# Mutating a minibinder against a Treponema glutaredoxin domain-containing protein

The target was a glutaredoxin domain-containing protein from Treponema.

Target sequence (possibly a single domain): MLNVYGSKMCPDCIELEKAFAAEGVAYEYHDITGNLKELKAFLALRDSNEKFAKAKEKGLIGIPIVQTEDGSLTFKWQEFLKTPPQKAECSDGVCGVPQK

Starting binder: DREEWIKKLYKQIPEEMEEFKRKFREFKRRRERKGGKEEEEEAEEMLEKAMMRILRMAQMMIEEVRKNGNESKEMWKKFQNIIVQLLEFIRENN

Predicted starting complex, target first:
């Protein structure tokens, strides 16, 4: 079961949910701006993982982020799709090479 | 008028952020005065309610902008900054 942390206000998070729903990708959604419990849980995660270092440096929240069952974190949510977004595939000279 | 309602809400959010900052400073003063556990818990709850009100207002505003088919990227950037500030306040409170 994938655990997605995001916000209903965030355009990328909305896109993620739309894409996951369209392909039937199973996930649990944690709306960090929808209730205090989720916000505090996300803050704890954000403060204890180096994955967020770059986002913090840029003044960003660090969402959407996907946590797999083994606890691994990734910002590359498109990699869970069968048909990755066209923009991520071969746009701007970068093909959608999996970052496994 | 929908545009006027959105402008009104957009003006309110900075005012609520200033009120939140004022309440946060008062919470810190109470903590330093060795207030009772119940008084500290009440002050913390008040801060959390103020924070959630700000987030609710921001979400209402951005959802209304989206209903009109408008791009919300610029508005999201501003709300992301507000959210980051709130995260920092929570971290300092804990």
């Amino acid at each position: 079961m994938l655990n997605v942390y995001g916000s209903k206000m965030c355009p990328d998070c909305i896109e993620l949910e739309k894409a996951f729903a369209a392909e039937g990708v199973a996930y649990e959604y944690h709306d960090i701006t929808g209730n205090l419990k989720e916000l505090k849980a996300f803050l704890a995660l954000r403060d204890s993982n180096e994955k967020f270092a770059k986002a913090k440096e840029k003044g960003l929240i660090g969402i959407p982020i996907v946590q797999t069952e083994d606890g691994s974190l990734t910002f590359k949510w498109q990699e869970f799709l069968k048909t990755p977004p066209q923009k991520a595939e071969c746009s701007d000279g970068v093909c959608g090479v999996p970052q496994k | 008028d929908r545009e006027e309602w959105i402008k009104k809400l957009y003006k309110q959010i900075p005012e609520e952020m200033e009120e939140f900052k004022r309440k946060f400073r008062e919470f810190k003063r109470r903590r330093e005065r060795k207030g009772g556990k119940e008084e500290e818990e009440e002050a913390e709850e008040m801060l959390e309610k103020a924070m959630m009100r700000i987030l609710r207002m921001a979400q209402m505003m951005i959802e209304e902008v989206r209903k009109n088919g408008n791009e919300s990227k610029e508005m999201w950037k501003k709300f992301q900054n507000i959210i980051v500030q709130l995260l920092e306040f929570i971290r300092e409170n804990n």

All structures and effects on binding were predicted by computation, and none was tested experimentally.

## Round 1: Q12R, R66A, W76V

With Q12R, R66A and W76V, the binder ranked far worse than its parent, the starting design, and could not be placed reliably on the target. In the parent, W76 on helix 3 lay against target M9, C10, P11, I61 and I63, while R66 on helix 2 hydrogen-bonded to the target's M9 backbone and touched its I14. Valine cannot cover the area of an indole ring, and an alanine side chain cannot donate that bond. Either seemed a likelier cause than replacing Q12, which sat on helix 1 without a lasting contact.

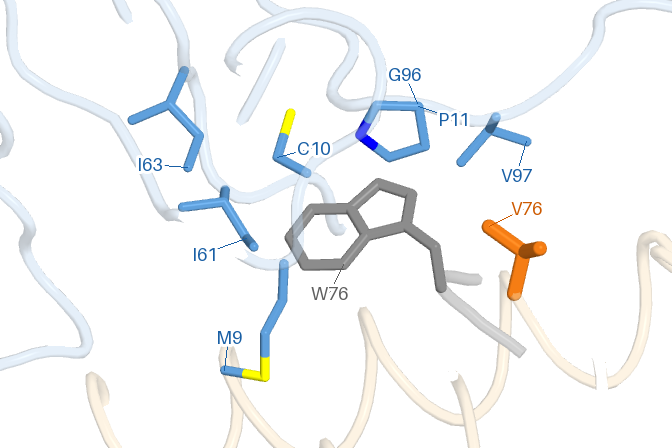
W76V near target M9, C10, P11, I61 and I63, with the old side chain in gray, the new one in orange and target residues in blue. Dashes in these pictures mark polar contacts in a single prediction; the text goes by what most predictions agree on, which may be fewer bonds.

## Round 2: W76E, Q80M

W76E and Q80M brought a large predicted loss, with no dependable binding pose. Glutamate put a charge where tryptophan had covered a mostly nonpolar patch. Binder Q80, a turn along helix 3, had rested on target L60 and I61 and hydrogen-bonded to the I61 backbone, a bond that methionine is poorly equipped to make. Either mutation could have been responsible.

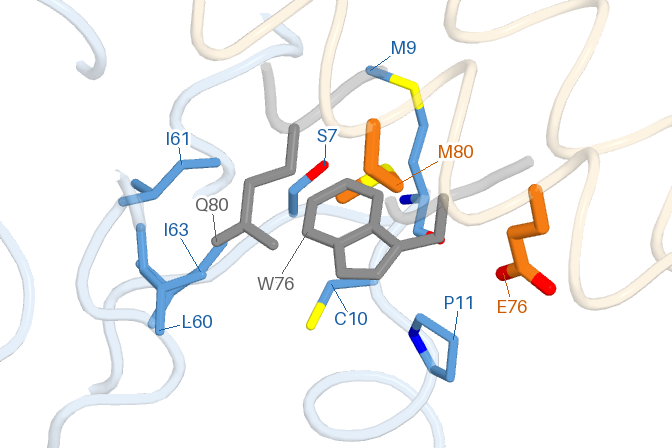
W76E and Q80M, overlaid on the parent's pose, with target M9, C10, P11, L60, I61 and I63.

## Round 3: E63M, V84L, I90V

The combination of E63M, V84L and I90V ranked better and became the parent. On helix 3, the longer L84 stayed against target L60 and I61, and the smaller V90 met target K40 as well as L43. M63 on helix 2, like the glutamate before it, had no regular partner.

Elsewhere, binder L47 reached target L36, binder E48 hydrogen-bonded to that residue's backbone, and binder R91 formed a salt bridge with target D47. Binder M52 and L87 lost touch with target N35 and R46, respectively. The helices may have settled into a better fit, though no single mutation could be credited.

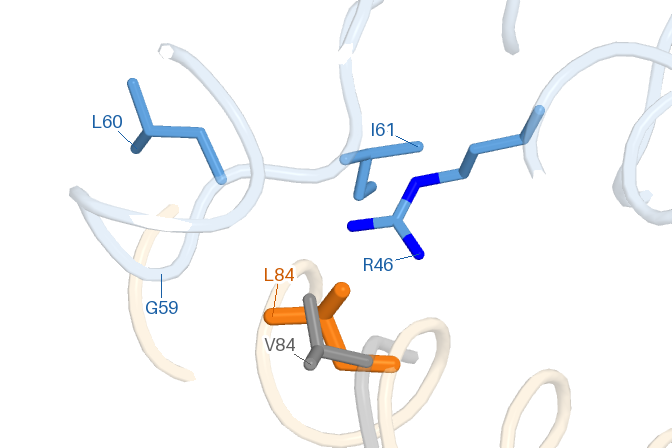
V84L beside target R46, G59, L60 and I61.

## Round 4: I62L, Q80L

Together, I62L and Q80L were predicted to be very harmful, and the variant's position on the target was uncertain. Binder I62 on helix 2 had leaned on target M9, and leucine changed only its shape. Q80L removed the amide that bonded to the target's I61 backbone, making it the stronger suspect on chemical grounds.

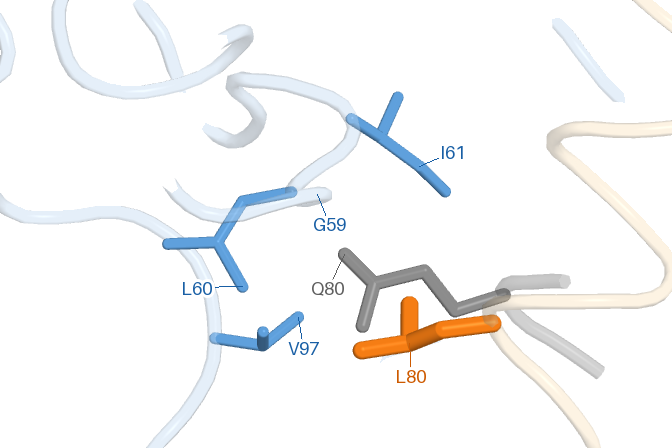
Q80L with target G59, L60 and I61.

## Round 5: E3L, R91A

The variant carrying E3L and R91A ranked far worse. Position 3 on helix 1 made no sustained contact before or after. R91, near the end of helix 3, had lain along target L43 and paired with target D47, whereas alanine only grazed them. Losing arginine's reach and charge was a plausible cause, although an indirect effect of E3L remained possible.

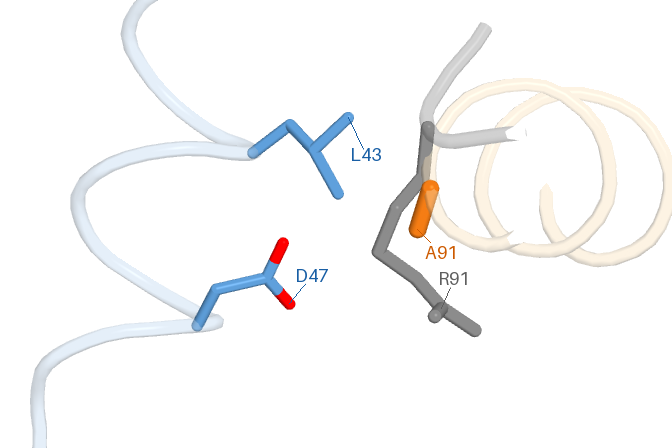
R91A next to target L43 and D47.

## Round 6: E44Q, Q80L, L87M

A large predicted loss followed E44Q, Q80L and L87M, and no trustworthy complex emerged. In the parent, E44 on helix 2 formed a salt bridge with target K40, and L87 on helix 3 nestled against target L39, F42 and L43. The mutations removed that negative charge, put a more flexible chain on the hydrophobic patch and again took away the amide of binder Q80.

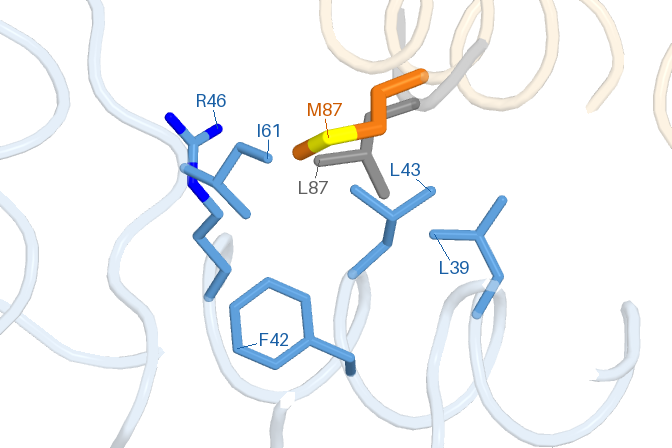
L87M among target L39, F42, L43, R46 and I61.

## Round 7: Q59R, R66K, L84W

Q59R, R66K and L84W ranked far worse as a set, leaving the binding mode unresolved. Binder Q59 on helix 2 had touched target M9, binder R66 had bonded to its backbone, and binder L84 had covered target L60 and I61. Tryptophan may have been too bulky against that loop, but an added charge or an altered hydrogen-bond donor beside target M9 could also have hurt.

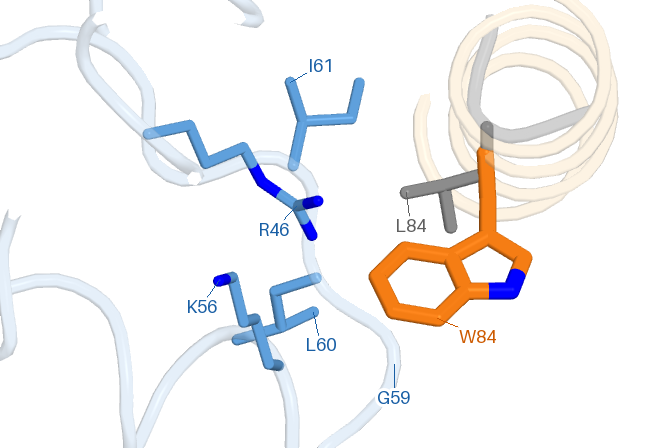
L84W near target R46, K56, G59, L60 and I61.

## Round 8: L87F, R91A

Pairing L87F with R91A was predicted to be harmful. Binder F87 kept leucine's contacts with target L39, F42 and L43 and extended to I61, but A91 gave up target L43 and the salt bridge to D47. On helix 2, L47 lost its packing against target L36 and E48 its backbone bond there, although R66 regained target I14. The ring's wider reach apparently did not offset these losses.

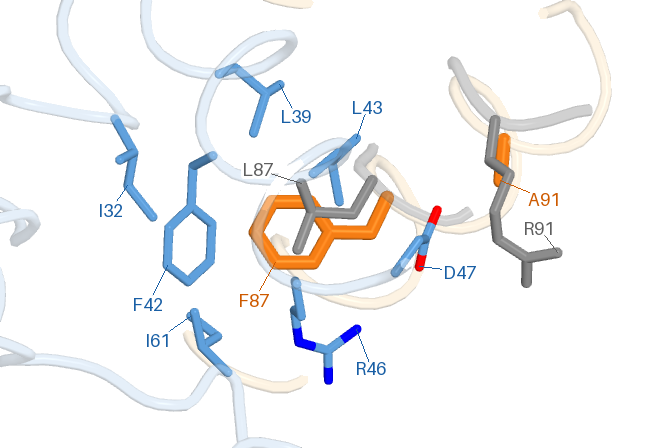
L87F and R91A with target L39, F42, L43, D47 and I61.

## Round 9: L47I, N94F

After L47I and N94F, the design ranked worse. Binder L47 had rested on target L36, which isoleucine, branching closer to the backbone, only brushed. At the binder's C-terminus, N94 had skimmed target K40, and phenylalanine did little more against L36 and K40. The pair seemed to loosen existing packing while adding a ring with little to cover it.

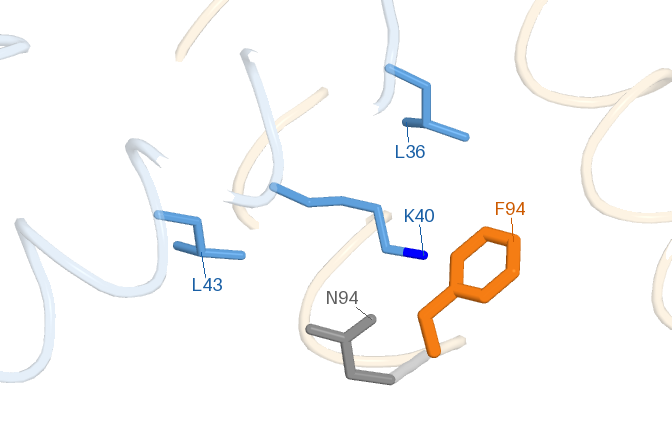
N94F near target L36, K40 and L43.

## Round 10: L87F, N94D

L87F with N94D gave a predicted loss. Binder F87 added target R46 and I61 to leucine's partners, while D94 made no persistent contact. Binder L84 shifted from target L60 to G59, and binder M51 left target N35, suggesting that the larger ring might have disturbed the surrounding fit.

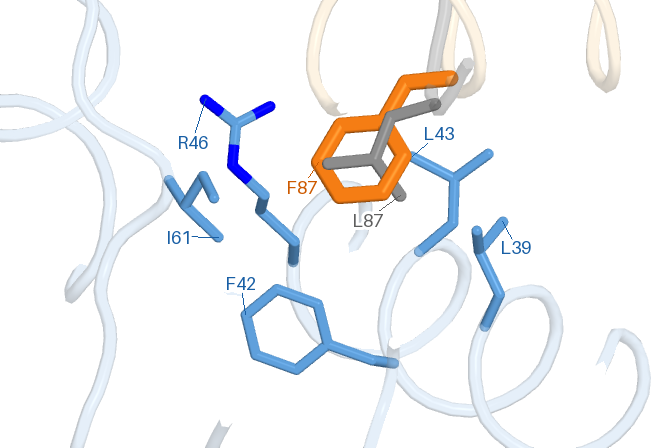
L87F among target L39, F42, L43, R46 and I61.

## Round 11: E32R, R33E

The charge swap E32R and R33E was predicted to be harmless, ranking about level with the parent, which was retained. Neither helix 1 position engaged the target consistently in either form, and the net charge was unchanged, which probably explained the indifference.

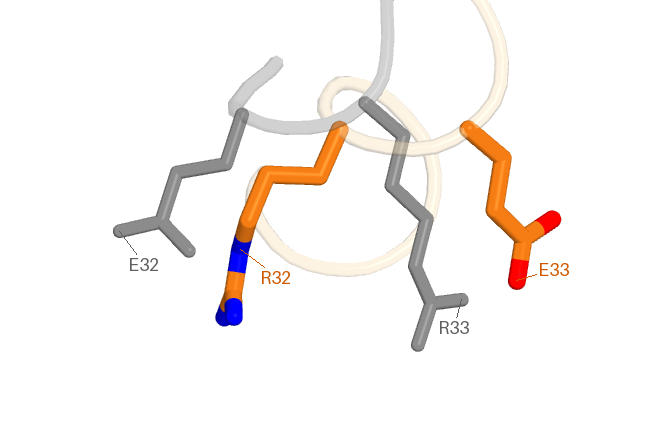
E32R and R33E, with no target residue near enough to be drawn.

## Round 12: E48D, R66K

The charge-preserving mutations E48D and R66K ranked worse. Binder D48 still hydrogen-bonded to the backbone of target L36, but its packing moved from that leucine to target N35. Binder K66 lost arginine's bond to the target's M9 backbone. Side-chain length and geometry therefore appeared to matter at one or both positions.

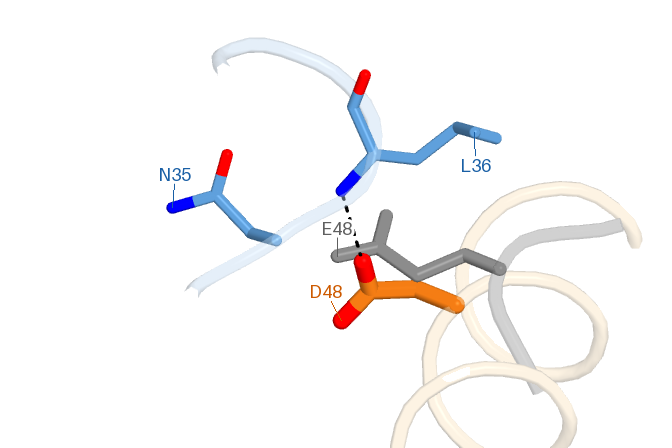
E48D beside target N35 and L36.

## Round 13: M51Q, Q59L, I83T

M51Q, Q59L and I83T were predicted to be strongly harmful, with no convincing placement on the target. In the parent, M51 on helix 2 lay across target N35, L36 and L39, and I83 on helix 3 touched target T33 and I61. Making both more polar probably weakened the hydrophobic middle of the interface, though the effect of Q59L beside target M9 could not be separated.

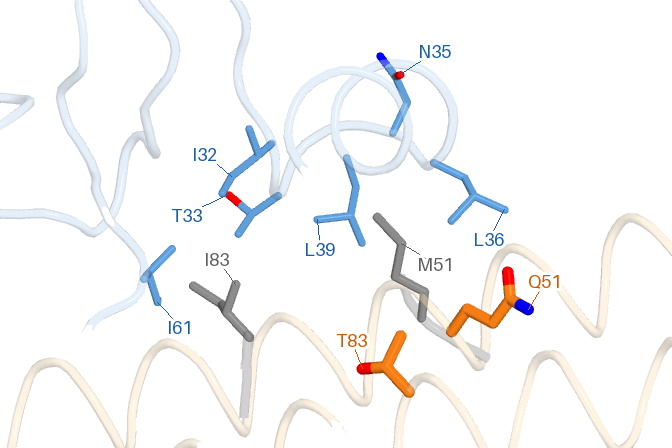
M51Q and I83T with target T33, N35, L36, L39 and I61.

## Round 14: E44D, E48M, L55I

On helix 2, E44D, E48M and L55I produced a large predicted loss. The shorter D44 lost both target L36 and the salt bridge to target K40. Binder M48 spread over target L36, K40 and L43 but lacked glutamate's backbone bond. Binder I55 kept leucine's contact with target T33, while binder M52 left target G34. The extra nonpolar contact seemed a poor exchange for the polar interactions.

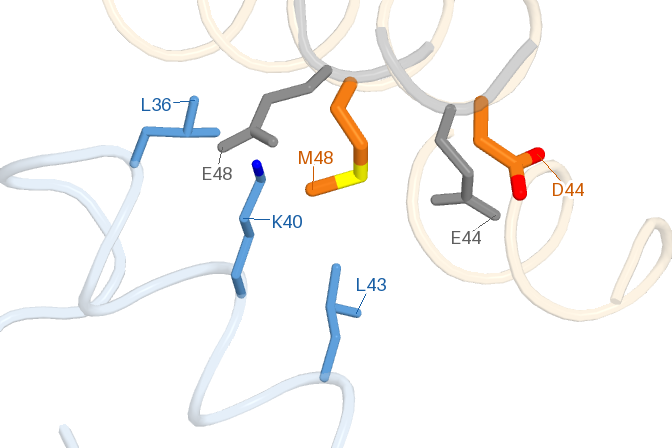
E48M and E44D near target L36, K40 and L43, with the parent overlaid on the new pose.

## Round 15: M60S, F79V

M60S and F79V were predicted to be helpful, and this variant became the parent. Position 60 on helix 2 had no stable target contact as either residue. On helix 3, V79 touched target M9 as phenylalanine had, and farther along V90 gained target L39. A smaller side chain at 79 may have let the helix seat better, but the contacts changed little and did not show which mutation mattered.

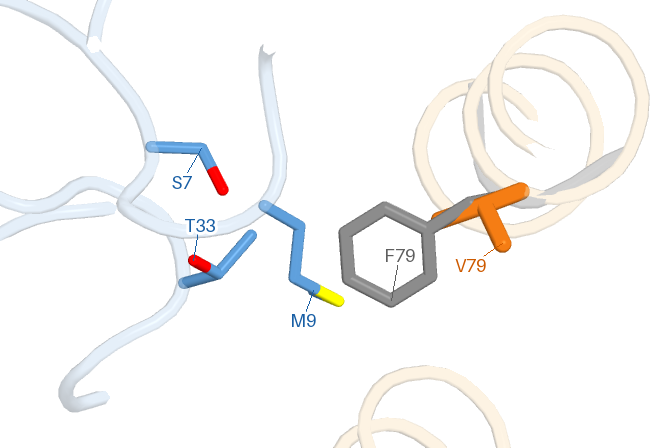
F79V near target S7, M9 and T33.

## Round 16: E4R, N94D

E4R and N94D left the ranking essentially unchanged and were not carried forward. Position 4 on helix 1 stayed out of the interface. Binder D94 formed a salt bridge with target K40, which asparagine had scarcely reached. An ion pair at a presumably mobile chain end may have been worth little.

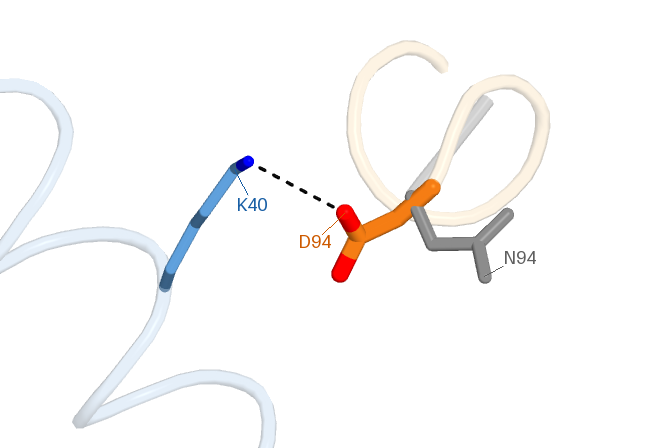
N94D beside target K40.

## Round 17: E48F, R66W, V90F

With the aromatic mutations E48F, R66W and V90F, the binder ranked far worse. F48 lay on target N35 and L36 without the backbone bond, and W66 lost the bond to target M9. F90 kept target L36 and L39 but lost K40 and L43. Binder L47 and M51 also came away from target L36, so crowding may have compounded the missing hydrogen bonds.

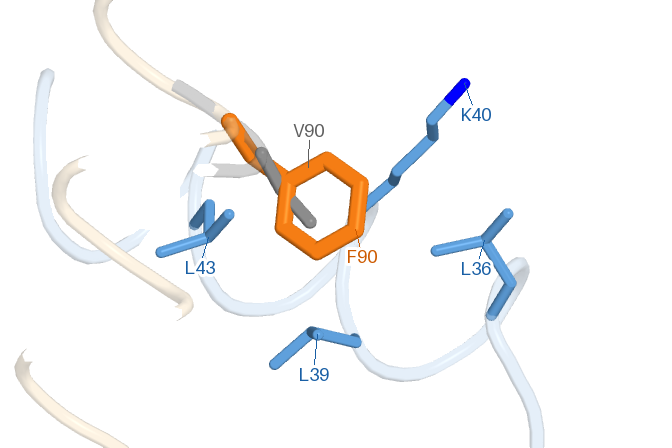
V90F with target L36, L39, K40 and L43.

## Round 18: L87F, N94D

Repeated on the newer parent, L87F and N94D again ranked worse. Binder F87 once more added target R46 and I61, and this time D94 formed a salt bridge with target K40. Since N94D had appeared harmless alongside E4R, L87F was the likelier cause. The added contacts did not explain the loss, but a rigid ring may have fitted this patch less well than leucine.

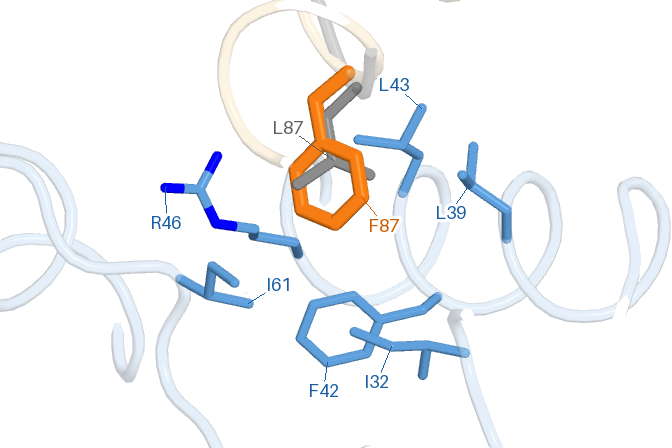
L87F among target I32, L39, F42, L43, R46 and I61.

## Round 19: F24Y, W76V

F24Y and W76V led to a large predicted loss, and the binder found no well-defined position. F24 on helix 1 had been outside the interface, whereas binder W76 had spanned target M9, C10, P11, I61 and I63. Shrinking the tryptophan was the more probable cause, in line with rounds 1 and 2, though F24Y could have affected the fold.

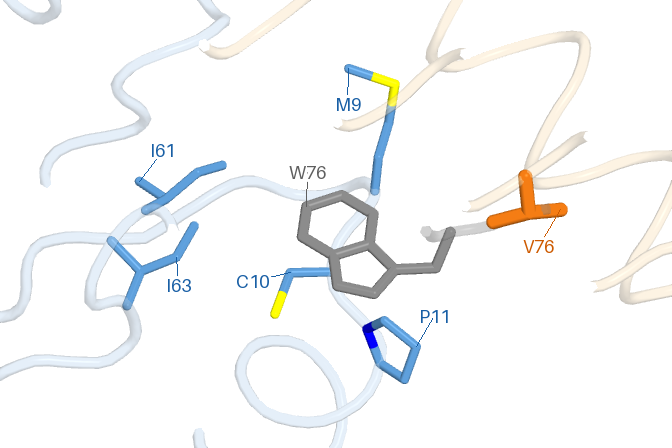
W76V, overlaid on the parent's pose, with target M9, C10, P11, I61 and I63.

## The final design

The best design came from round 15 and carried M60S, E63M, F79V, V84L and I90V. It ranked far better than the start, and its interface was predicted with confidence.

Final binder: DREEWIKKLYKQIPEEMEEFKRKFREFKRRRERKGGKEEEEEAEEMLEKAMMRILRMAQSMIMEVRKNGNESKEMWKKVQNIILQLLEFVRENN

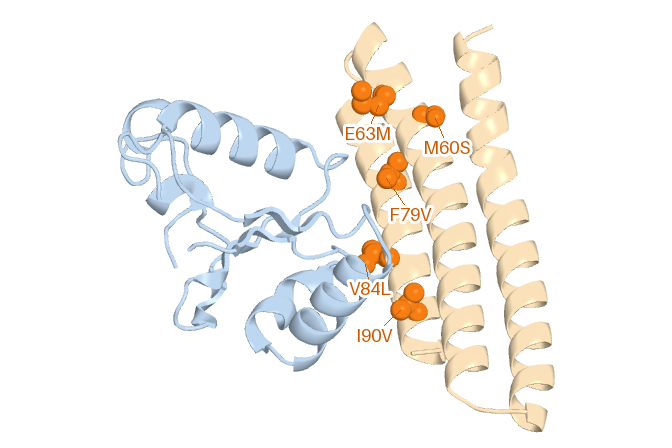
The whole final complex, with the target in pale blue, the binder in pale orange and side chains that differ from the start as orange spheres.

## What this target wants from a binder

The predictions favored a hydrophobic face on helices 2 and 3, with a broad aromatic ring at binder W76 spanning target M9 to P11, I61 and I63. Elsewhere they favored nonaromatic, nonpolar side chains: binder V79 and I62 on target M9, binder L55, I83 and L84 across target T33, L60 and I61, and binder L47, M51, L87 and V90 along the target helix from L36 to L43.

They also favored polar side chains able to reach the target's backbone, with binder E48, R66 and Q80 bonding to target L36, M9 and I61, respectively. Binder E44 paired with target K40, and the long R91 lay on target L43, although its earlier salt bridge to D47 was not among the final contacts.

Variants ranked worse when they replaced W76, shortened or removed those polar groups, made binder positions 51 and 83 polar, or put aromatic rings at 84, 87 or 90. Because mutations always came in groups, each of these preferences remained an inference. Charge changes on helix 1 in rounds 11 and 16 and a terminal salt bridge brought no predicted gain, and the predictions appeared to reward a good fit with intact backbone hydrogen bonds more than additional contacts.